# A nanobody against the glycine cleavage system H protein

The nanobody covered a surface of the glycine cleavage system H protein built mostly from β-strands, bordered by loops and part of a helix. This surface offered acidic side chains, hydrophobic patches and backbone groups available for hydrogen bonding.

Target sequence: MSTLRFTKDHEWIDLDGEVATVGITDYAQGQLGDVVFVELPEVGRSLAAGDDAAVVESVKAASDVYAPIDGEVVEANQAVVDDPSLVNSDPAGEGWFFKVRVTDAGQLDELMDEDAYASYIAELE

Starting nanobody sequence: QLQLVESGGGLVQAGGSMRLSCAASRNVSGLTVGWHRQAPGKQRELVAKILVRRTDYADSVKGRFTISRDNTKNTVYLQMNSLKVEDTAVYYCAAENVLRGEVYWGQGTQVTVSS

Predicted starting complex, target first:
């Protein structure tokens, strides 16, 4: 039903129909530490893969979150803006960042599936 | 890829002020940007850093130095007041993308504080 993929920058994207949900992985939230601030893209914004889409700041560091795919932002998760700790506690669930309407689902073929991502992070030491 | 260019260094009398600039080749508003310094014979040390909403300073410069940024110019500043001879060093700008494990450095700018 849905297609889950991962980037080398530790974003996950889950395409279901025409709409994909984007967040950061459990590995990423662990690398960041306690998240205290999230900035999300405005609804209606057009993204190209690799664009700066969101910002996450922890107690020790800040990082951009890149768009994994081309698309138009259709939803941004106000819950993580109001309670950034959701990014730590439920990164793959309630800690999602934004949703995009996807124009070319074939772009997901260039991203890692779950097994490839697990191998990728295992080699990072 | 990200390039950082520092400017604004030079010679200044003790007690004086100086403002360093770090011009970035692209937007760094979502990254950790910091100023480091390396005095002769010493290891490079963090002086100040700026995140999206937070700043942090080495104890030796608190109250004297202020880091700030102008995102419209992709530039981070270090305002240095009440300068001391021991502030003499090469000052480096660095930007870090923690999720990629990447750190980008400028080439440095010399600050010399004379007594």
């Amino acid at each position: 039903m849905s297609t889950l993929r991962f980037t080398k920058d530790h974003e996950w994207i889950d395409l279901d129909g025409e709409v994909a949900t984007v967040g950061i992985t459990d590995y990423a939230q662990g690398q960041l530490g306690d998240v205290v601030f999230v900035e999300l893209p405005e609804v209606g914004r057009s993204l190209a893969a690799g664009d700066d889409a969101a910002v996450v700041e922890s107690v020790k560091a800040a990082s951009d979150v890149y768009a994994p795919i081309d698309g138009e932002v259709v939803e941004a998760n106000q819950a993580v803006v109001d309670d950034p700790s959701l990014v730590n506690s439920d990164p793959a669930g309630e800690g999602w960042f934004f949703k995009v309407r996807v124009t070319d689902a074939g772009q997901l073929d260039e991203l890692m599936d779950e097994d490839a991502y697990a191998s990728y992070i295992a080699e990072l030491e | 890829q990200l390039q950082l260019v520092e400017s604004g260094g030079g010679l200044v009398q003790a007690g004086g002020s100086m403002r360093l600039s770090c011009a970035a080749s692209r937007n760094v508003s979502g990254l950790t940007v910091g100023w480091h310094r390396q005095a002769p014979g010493k290891q490079r040390e963090l002086v100040a850093k700026i995140l999206v909403r937070r700043t942090d300073y080495a104890d030796s410069v608190k109250g004297r130095f202020t880091i700030s940024r102008d995102n419209t110019k992709n530039t981070v500043y270090l305002q240095m007041n009440s300068l001391k001879v021991e502030d003499t060093a090469v000052y480096y700008c660095a930007a870090e993308n923690v999720l990629r494990g990447e750190v980008y450095w400028g080439q440095g700018t010399q600050v010399t504080v004379s007594s």

The structures and binding changes described here were all computed predictions, not measurements. Residues are numbered sequentially along each chain, not by an antibody scheme.

In the starting model, CDR1 lay against target Ala62, Ser63 and Asp64. CDR2 met target Phe37 and the stretch from Glu57 to Ala62, while CDR3 reached target Asp9, Leu32 and Tyr66. Each variant was made from, and compared with, the best design so far, called the reference.

## CDR2 and CDR1 along the target strands

The first variant changed binder Arg53 to Ile. The arginine had rested against target Phe37 and used its backbone to hydrogen-bond to Glu57. With isoleucine installed, the nanobody was predicted to be a superior binder, and it became the reference.

Ile53 kept both contacts, and its neighbour Arg54 gained packing against target Val59 and a hydrogen bond to that residue's backbone. A compact hydrophobic side chain probably suited the aromatic ring and may have helped the loop settle.

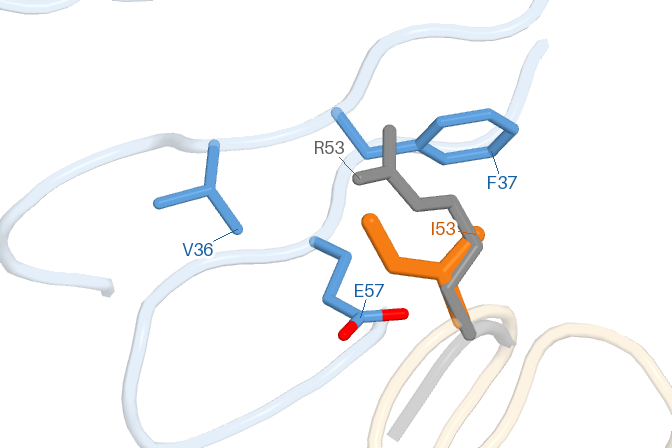
Binder Arg53 to Ile, with the old side chain in gray, the new one in orange, and target Val36, Phe37 and Glu57 in blue. Each close-up shows one of several predicted models, with close polar atoms joined by dashes; the discussion ignores those that don't recur across predictions.

In CDR1, Gly30 was changed to Ser. The glycine had formed a backbone-to-backbone hydrogen bond with target Ser63. As a result of the mutation, predicted affinity increased, and Ser30 was carried forward.

Serine preserved that bond while adding contact with target Val55 and a hydrogen bond to Asp64. A hydroxyl is a good partner for a carboxylate, and the site apparently had room for one.

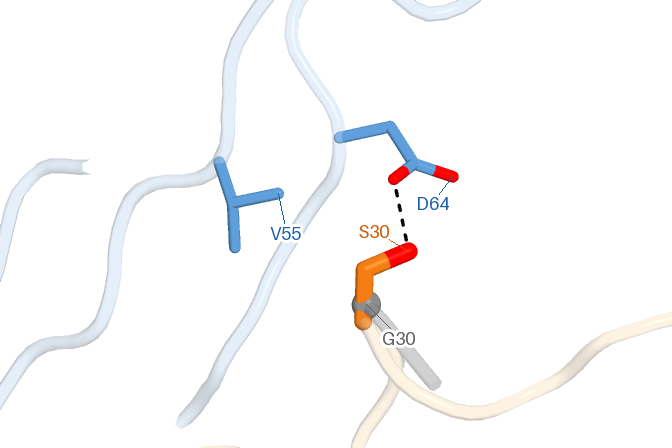
Binder Gly30 to Ser, beside target Val55 and Asp64.

Binder Leu51, which lay against target Glu57, Ala61 and Ala62, was changed to Gln. Computed binding moved downward, and the reference kept leucine.

Gln51 hydrogen-bonded to target Glu57 and to the backbones of Ser58 and Ala61, but no longer packed against Ala62. An amide must give up water to enter an interface, and the new bonds may not have repaid that cost and the lost hydrophobic contact.

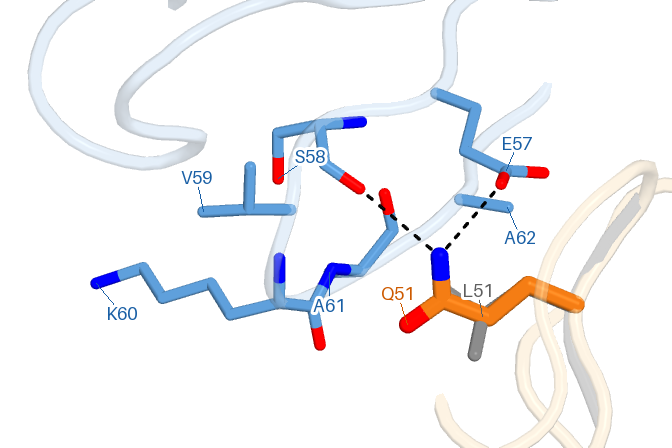
Binder Leu51 to Gln, with the target stretch from Glu57 to Ala62.

The next mutation was binder Arg54 to Ala. Arginine had packed against target Glu57 and Val59, bonding to Glu57 through its own backbone and also to the backbone of Val59. With alanine, the nanobody was predicted to grip the target less well, and the variant was set aside.

Only the backbone bond to target Glu57 survived, which suggested that the contacts of the long side chain had been useful.

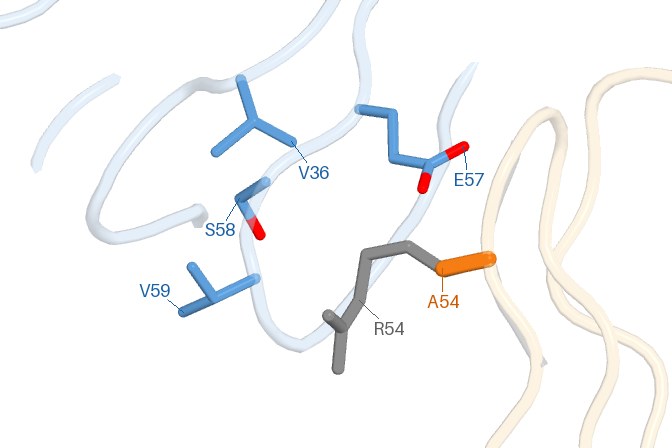
Binder Arg54 to Ala, near target Glu57, Ser58 and Val59.

Changing binder Arg54 to Lys placed a different positive side chain where arginine had engaged target Glu57 and Val59. The model made this an inferior binder, so arginine stayed.

Lys54 still hydrogen-bonded to the backbone of target Val59, but lost the packing and the bond to Glu57. Charge alone seemed insufficient, perhaps because arginine's reach and flat guanidinium group also mattered.

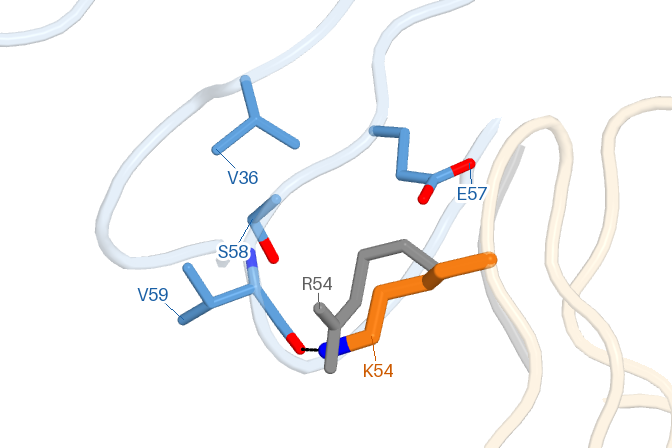
Binder Arg54 to Lys, near target Glu57, Ser58 and Val59.

## CDR3 near target Asp9 and Tyr66

Binder Arg100 was changed to Glu. The arginine had formed salt bridges with target Asp9 and Glu11, leaned on Asp9 and Tyr66, and hydrogen-bonded to the backbone of Asp64. Predicted affinity decreased sharply, and the mutation was dropped.

Glu100 packed against target Tyr66 and hydrogen-bonded to it, while binder Asn97 gained contacts with target Ser63 and Tyr66. However, the salt bridges were gone and the new carboxylate sat close to target Asp9. Exchanging attraction for repulsion probably outweighed the gains.

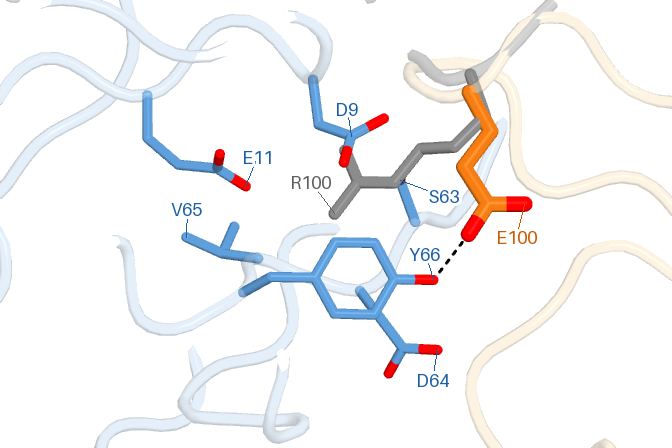
Binder Arg100 to Glu, among target Asp9, Glu11, Asp64 and Tyr66.

Binder Arg100 to Tyr put a neutral, polar ring in place of the charge that had paired with target Asp9 and Glu11. The direction of computed binding was steeply downward, and the reference stood.

Tyr100 retained the packing on target Asp9 and Tyr66 and the bond to the Asp64 backbone, and it hydrogen-bonded to Glu11. Elsewhere, binder Arg54 lost its backbone bond to target Glu57. With so much preserved locally, the missing positive charge was a likely cause.

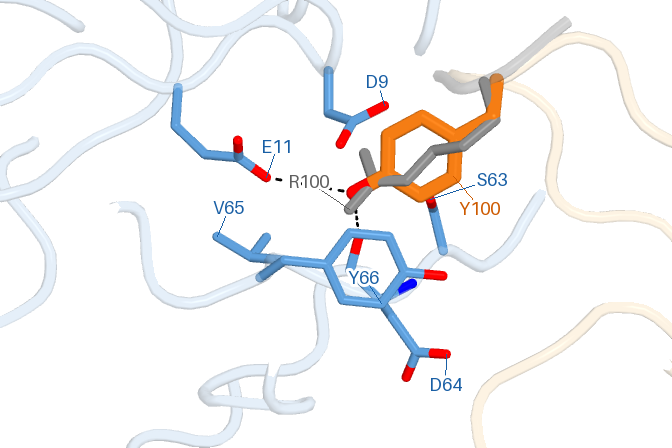
Binder Arg100 to Tyr, among target Asp9, Glu11, Asp64 and Tyr66.

## Contacts across the three loops

In CDR2, Ile53 was changed to Gly. Isoleucine had touched target Phe37, with its backbone bonded to Glu57. With glycine, the modelled grip on the target was far worse, and Ile53 was retained.

The variant could not be placed reliably on the target, so its contacts were unknown. Glycine offers no side chain to an aromatic ring and makes a loop more flexible, and either effect could have contributed.

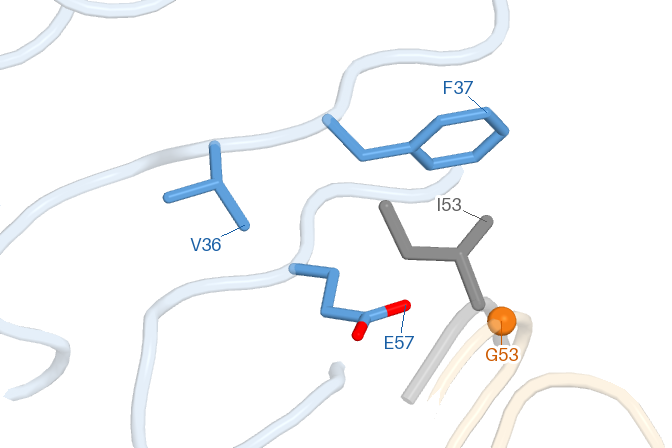
Binder Ile53 to Gly, with target Val36, Phe37 and Glu57.

In CDR1, Thr32 was changed to Asp. The threonine had hydrogen-bonded to the backbone of target Ala62. With aspartate installed, the nanobody was expected to be a poorer binder, and the mutation was not kept.

Asp32 maintained that bond and added packing against target Ala61 and Ala62. Yet binder Ser30 lost its backbone bond to target Ser63, and binder Arg54 lost its packing on target Glu57. Accommodating a carboxylate here may have disturbed the fit of both loops.

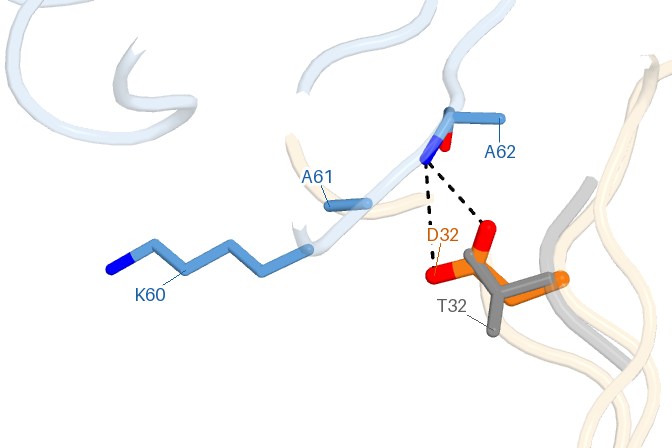
Binder Thr32 to Asp, beside target Lys60, Ala61 and Ala62.

In CDR3, Arg100 to Trp replaced the residue that had contacted target Asp9, Glu11, Asp64 and Tyr66. Computed affinity fell a long way, leaving the reference unchanged.

Trp100 retained only packing against target Asp9. Its bulky ring apparently could not stand in for arginine's charge and hydrogen bonding on this acidic patch.

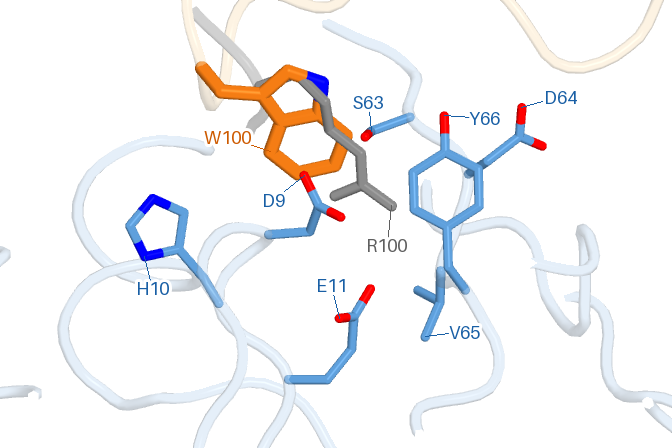
Binder Arg100 to Trp, among target Asp9, Glu11, Asp64 and Tyr66.

Binder Ile53 to Met exchanged one hydrophobic residue for another at the contact with target Phe37 and Glu57. Predicted binding went strongly downward, and isoleucine stayed.

Met53 kept the old contacts and added packing against target Glu57, although binder Arg54 lost its backbone bond to that residue. These changes hardly explained so large a drop. Since isoleucine had also outperformed arginine and glycine, its β-branched shape may have steadied the loop as the more flexible residues could not.

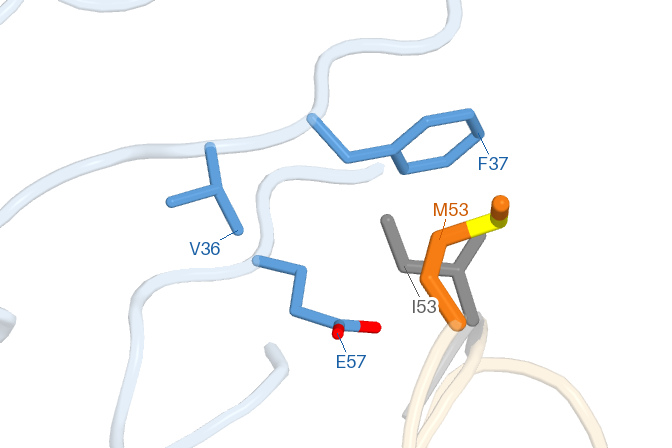
Binder Ile53 to Met, with target Val36, Phe37 and Glu57.

One variant combined two CDR3 mutations, Val98 to Ile and Val103 to Leu. Val98 had rested on target Ala61, whereas Val103 had no persistent contact with the target. This nanobody was predicted to grip the target better, and both mutations entered the reference.

Ile98 still touched target Ala61, and Leu103 likewise had no lasting target partner. The contacts did not explain the gain, and this comparison alone could not assign it to either mutation.

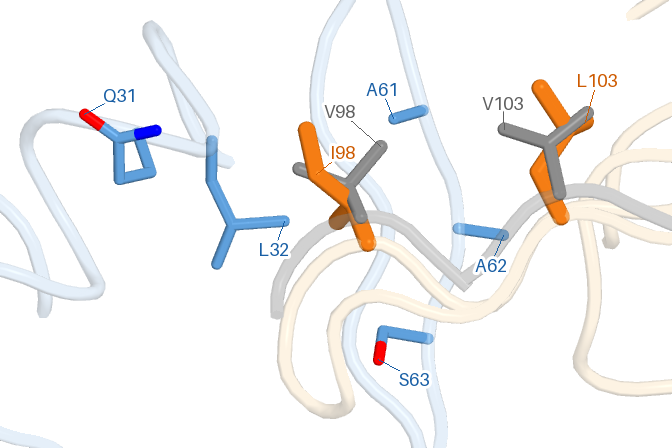
Binder Val98 to Ile and Val103 to Leu, with target Gln31, Leu32 and Ala61.

Binder Arg54, still packed against and hydrogen-bonded to target Glu57 and Val59, was changed to Pro. The result was a far inferior binder in the prediction, and it was discarded.

No dependable bound arrangement emerged. Proline lacks a backbone NH, restricts the chain and has none of arginine's reach, so it may have disrupted backbone and side-chain interactions together.

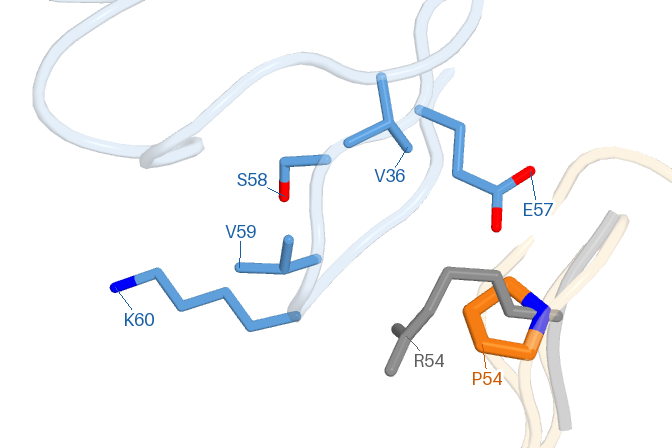
Binder Arg54 to Pro, near target Glu57, Ser58, Val59 and Lys60.

Binder Arg100 was then changed to Asp. In the model of the current reference, arginine lay against target Asp9 and Tyr66 without the earlier salt bridges. Expected affinity decreased greatly, and arginine was kept.

Asp100 packed against and hydrogen-bonded to target Tyr66, which also gained a bond from binder Asn97. As with glutamate, however, a negative charge sat near target Asp9. All four replacements were consistent with a preference for positive charge, even though arginine's exact partners varied between models.

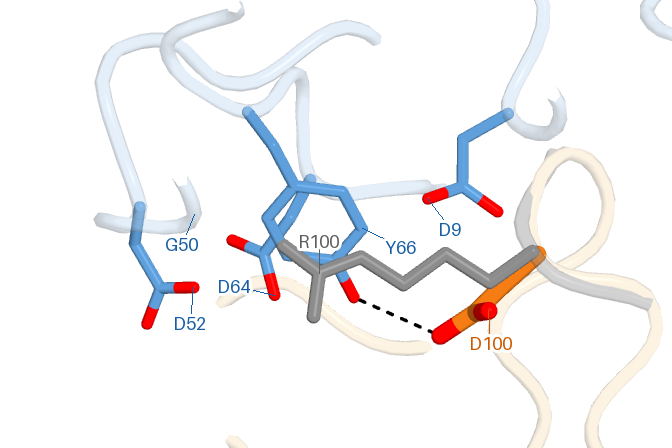
Binder Arg100 to Asp, among target Asp9, Asp52, Asp64 and Tyr66.

Another variant paired Leu51 to Phe with Arg54 to Tyr in CDR2. The leucine had contacted target Glu57, Ala61 and Ala62, and the arginine target Glu57 and Val59. The computed grip was much weaker, and neither mutation was carried forward.

The modelled complex was too uncertain for its contacts to be read. Two aromatic rings may have crowded this part of the interface, but their separate effects were unresolved.

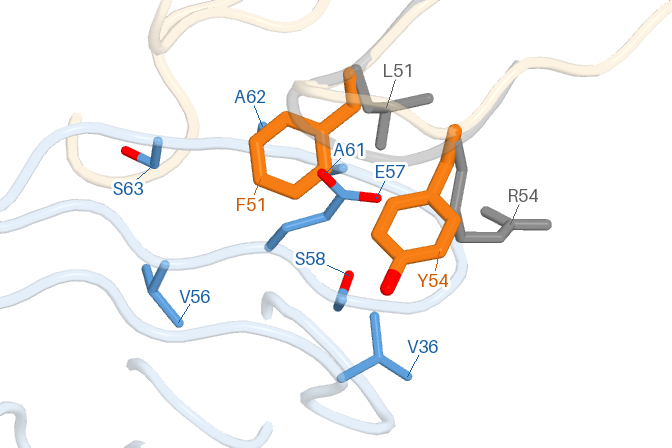
Binder Leu51 to Phe and Arg54 to Tyr, laid onto the earlier design's pose beside target Glu57, Ser58, Ala61 and Ala62.

## CDR1 and CDR3 around target Ala61 to Asp64

Binder Leu31, which only grazed target Ala62 and Asp64, was changed to Trp. With tryptophan installed, the nanobody was predicted to be a stronger binder and became the reference.

Trp31 made similarly faint contact with the same residues. The differences appeared in CDR3, where Asn97 gained a hydrogen bond to the backbone of target Asp64, and Arg100 traded packing on target Asp9 for packing on Asp64. The benefit may therefore have been indirect, arising from the positioning of a neighbouring loop.

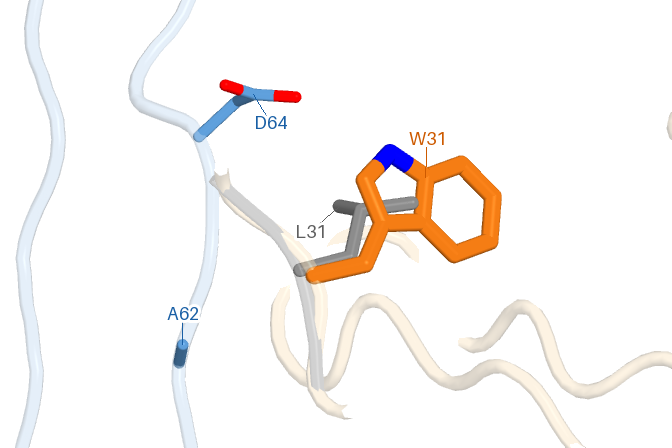
Binder Leu31 to Trp, beside target Ala62 and Asp64.

Binder Ile98 to Val restored the original residue while leaving Leu103 in place. In this reference, isoleucine touched target Leu32 and Ala61. As a result of the reversal, predicted affinity decreased, so Ile98 remained.

Val98 reached the same two target residues, but isoleucine's extra carbon probably filled the space more closely. This variant isolated a benefit of Ile98 in this background, while the contribution of Leu103 remained unknown.

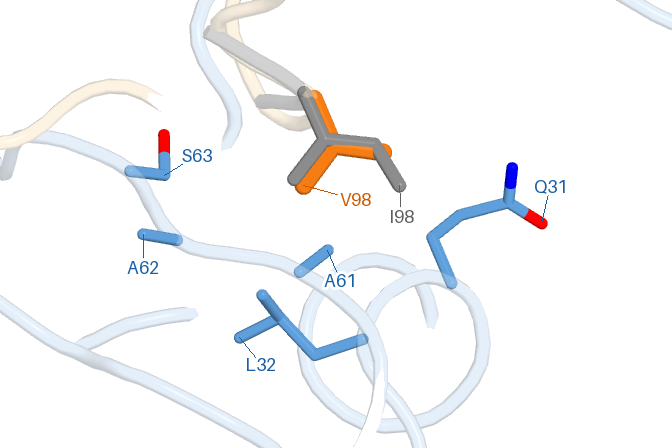
Binder Ile98 to Val, with target Gln31, Leu32 and Ala61.

## The interface as a whole

The best design overall carried Gly30 to Ser, Leu31 to Trp, Arg53 to Ile, Val98 to Ile and Val103 to Leu. It was predicted to bind far better than the starting nanobody, and its interface was modelled with confidence.

Final nanobody sequence: QLQLVESGGGLVQAGGSMRLSCAASRNVSSWTVGWHRQAPGKQRELVAKILVIRTDYADSVKGRFTISRDNTKNTVYLQMNSLKVEDTAVYYCAAENILRGELYWGQGTQVTVSS

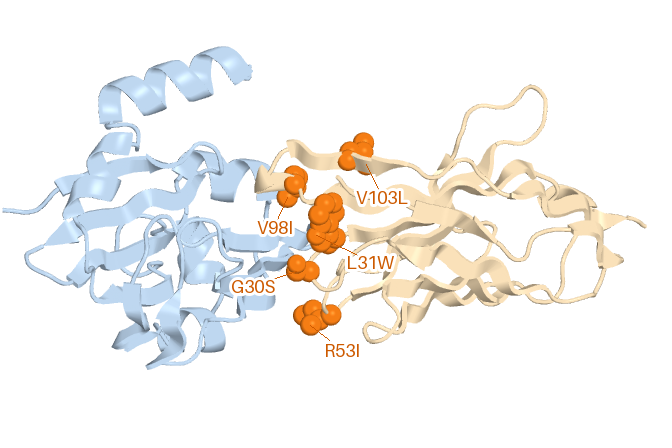
The whole final complex, with the target in pale blue, the binder in pale orange and the side chains that differ from the start as orange spheres.

In CDR2, the predictions favored hydrophobic Leu51 over target Ala61 and Ala62, branched Ile53 against target Phe37, and the long side chain of Arg54 along target Glu57 and Val59. Backbone hydrogen bonds from binder residues 52 to 54 tied this loop to target Glu57. In CDR1, they favored small, polar Ser30 beside target Asp64, neutral Thr32 at the backbone of target Ala62, and bulky Trp31 despite its slight direct contact.

In CDR3, they favored Ile98 against target Leu32 and Ala61, and positively charged Arg100, which in the final model formed salt bridges with target Asp52 and Asp64. Binder Lys49 and Asn97 supplied further hydrogen bonds, and Val52 and Leu99 hydrophobic packing, although none of these was varied.

The predictions argued most strongly against acidic or aromatic residues at binder position 100, glycine or methionine at 53, proline at 54, and paired aromatic rings at 51 and 54. They also disfavored glutamine at 51, aspartate at 32, and alanine or lysine at 54. Overall, they favored closely fitting aliphatic side chains on the hydrophobic patches, an undisturbed CDR2 backbone, and an arginine facing the acidic residues around target Tyr66.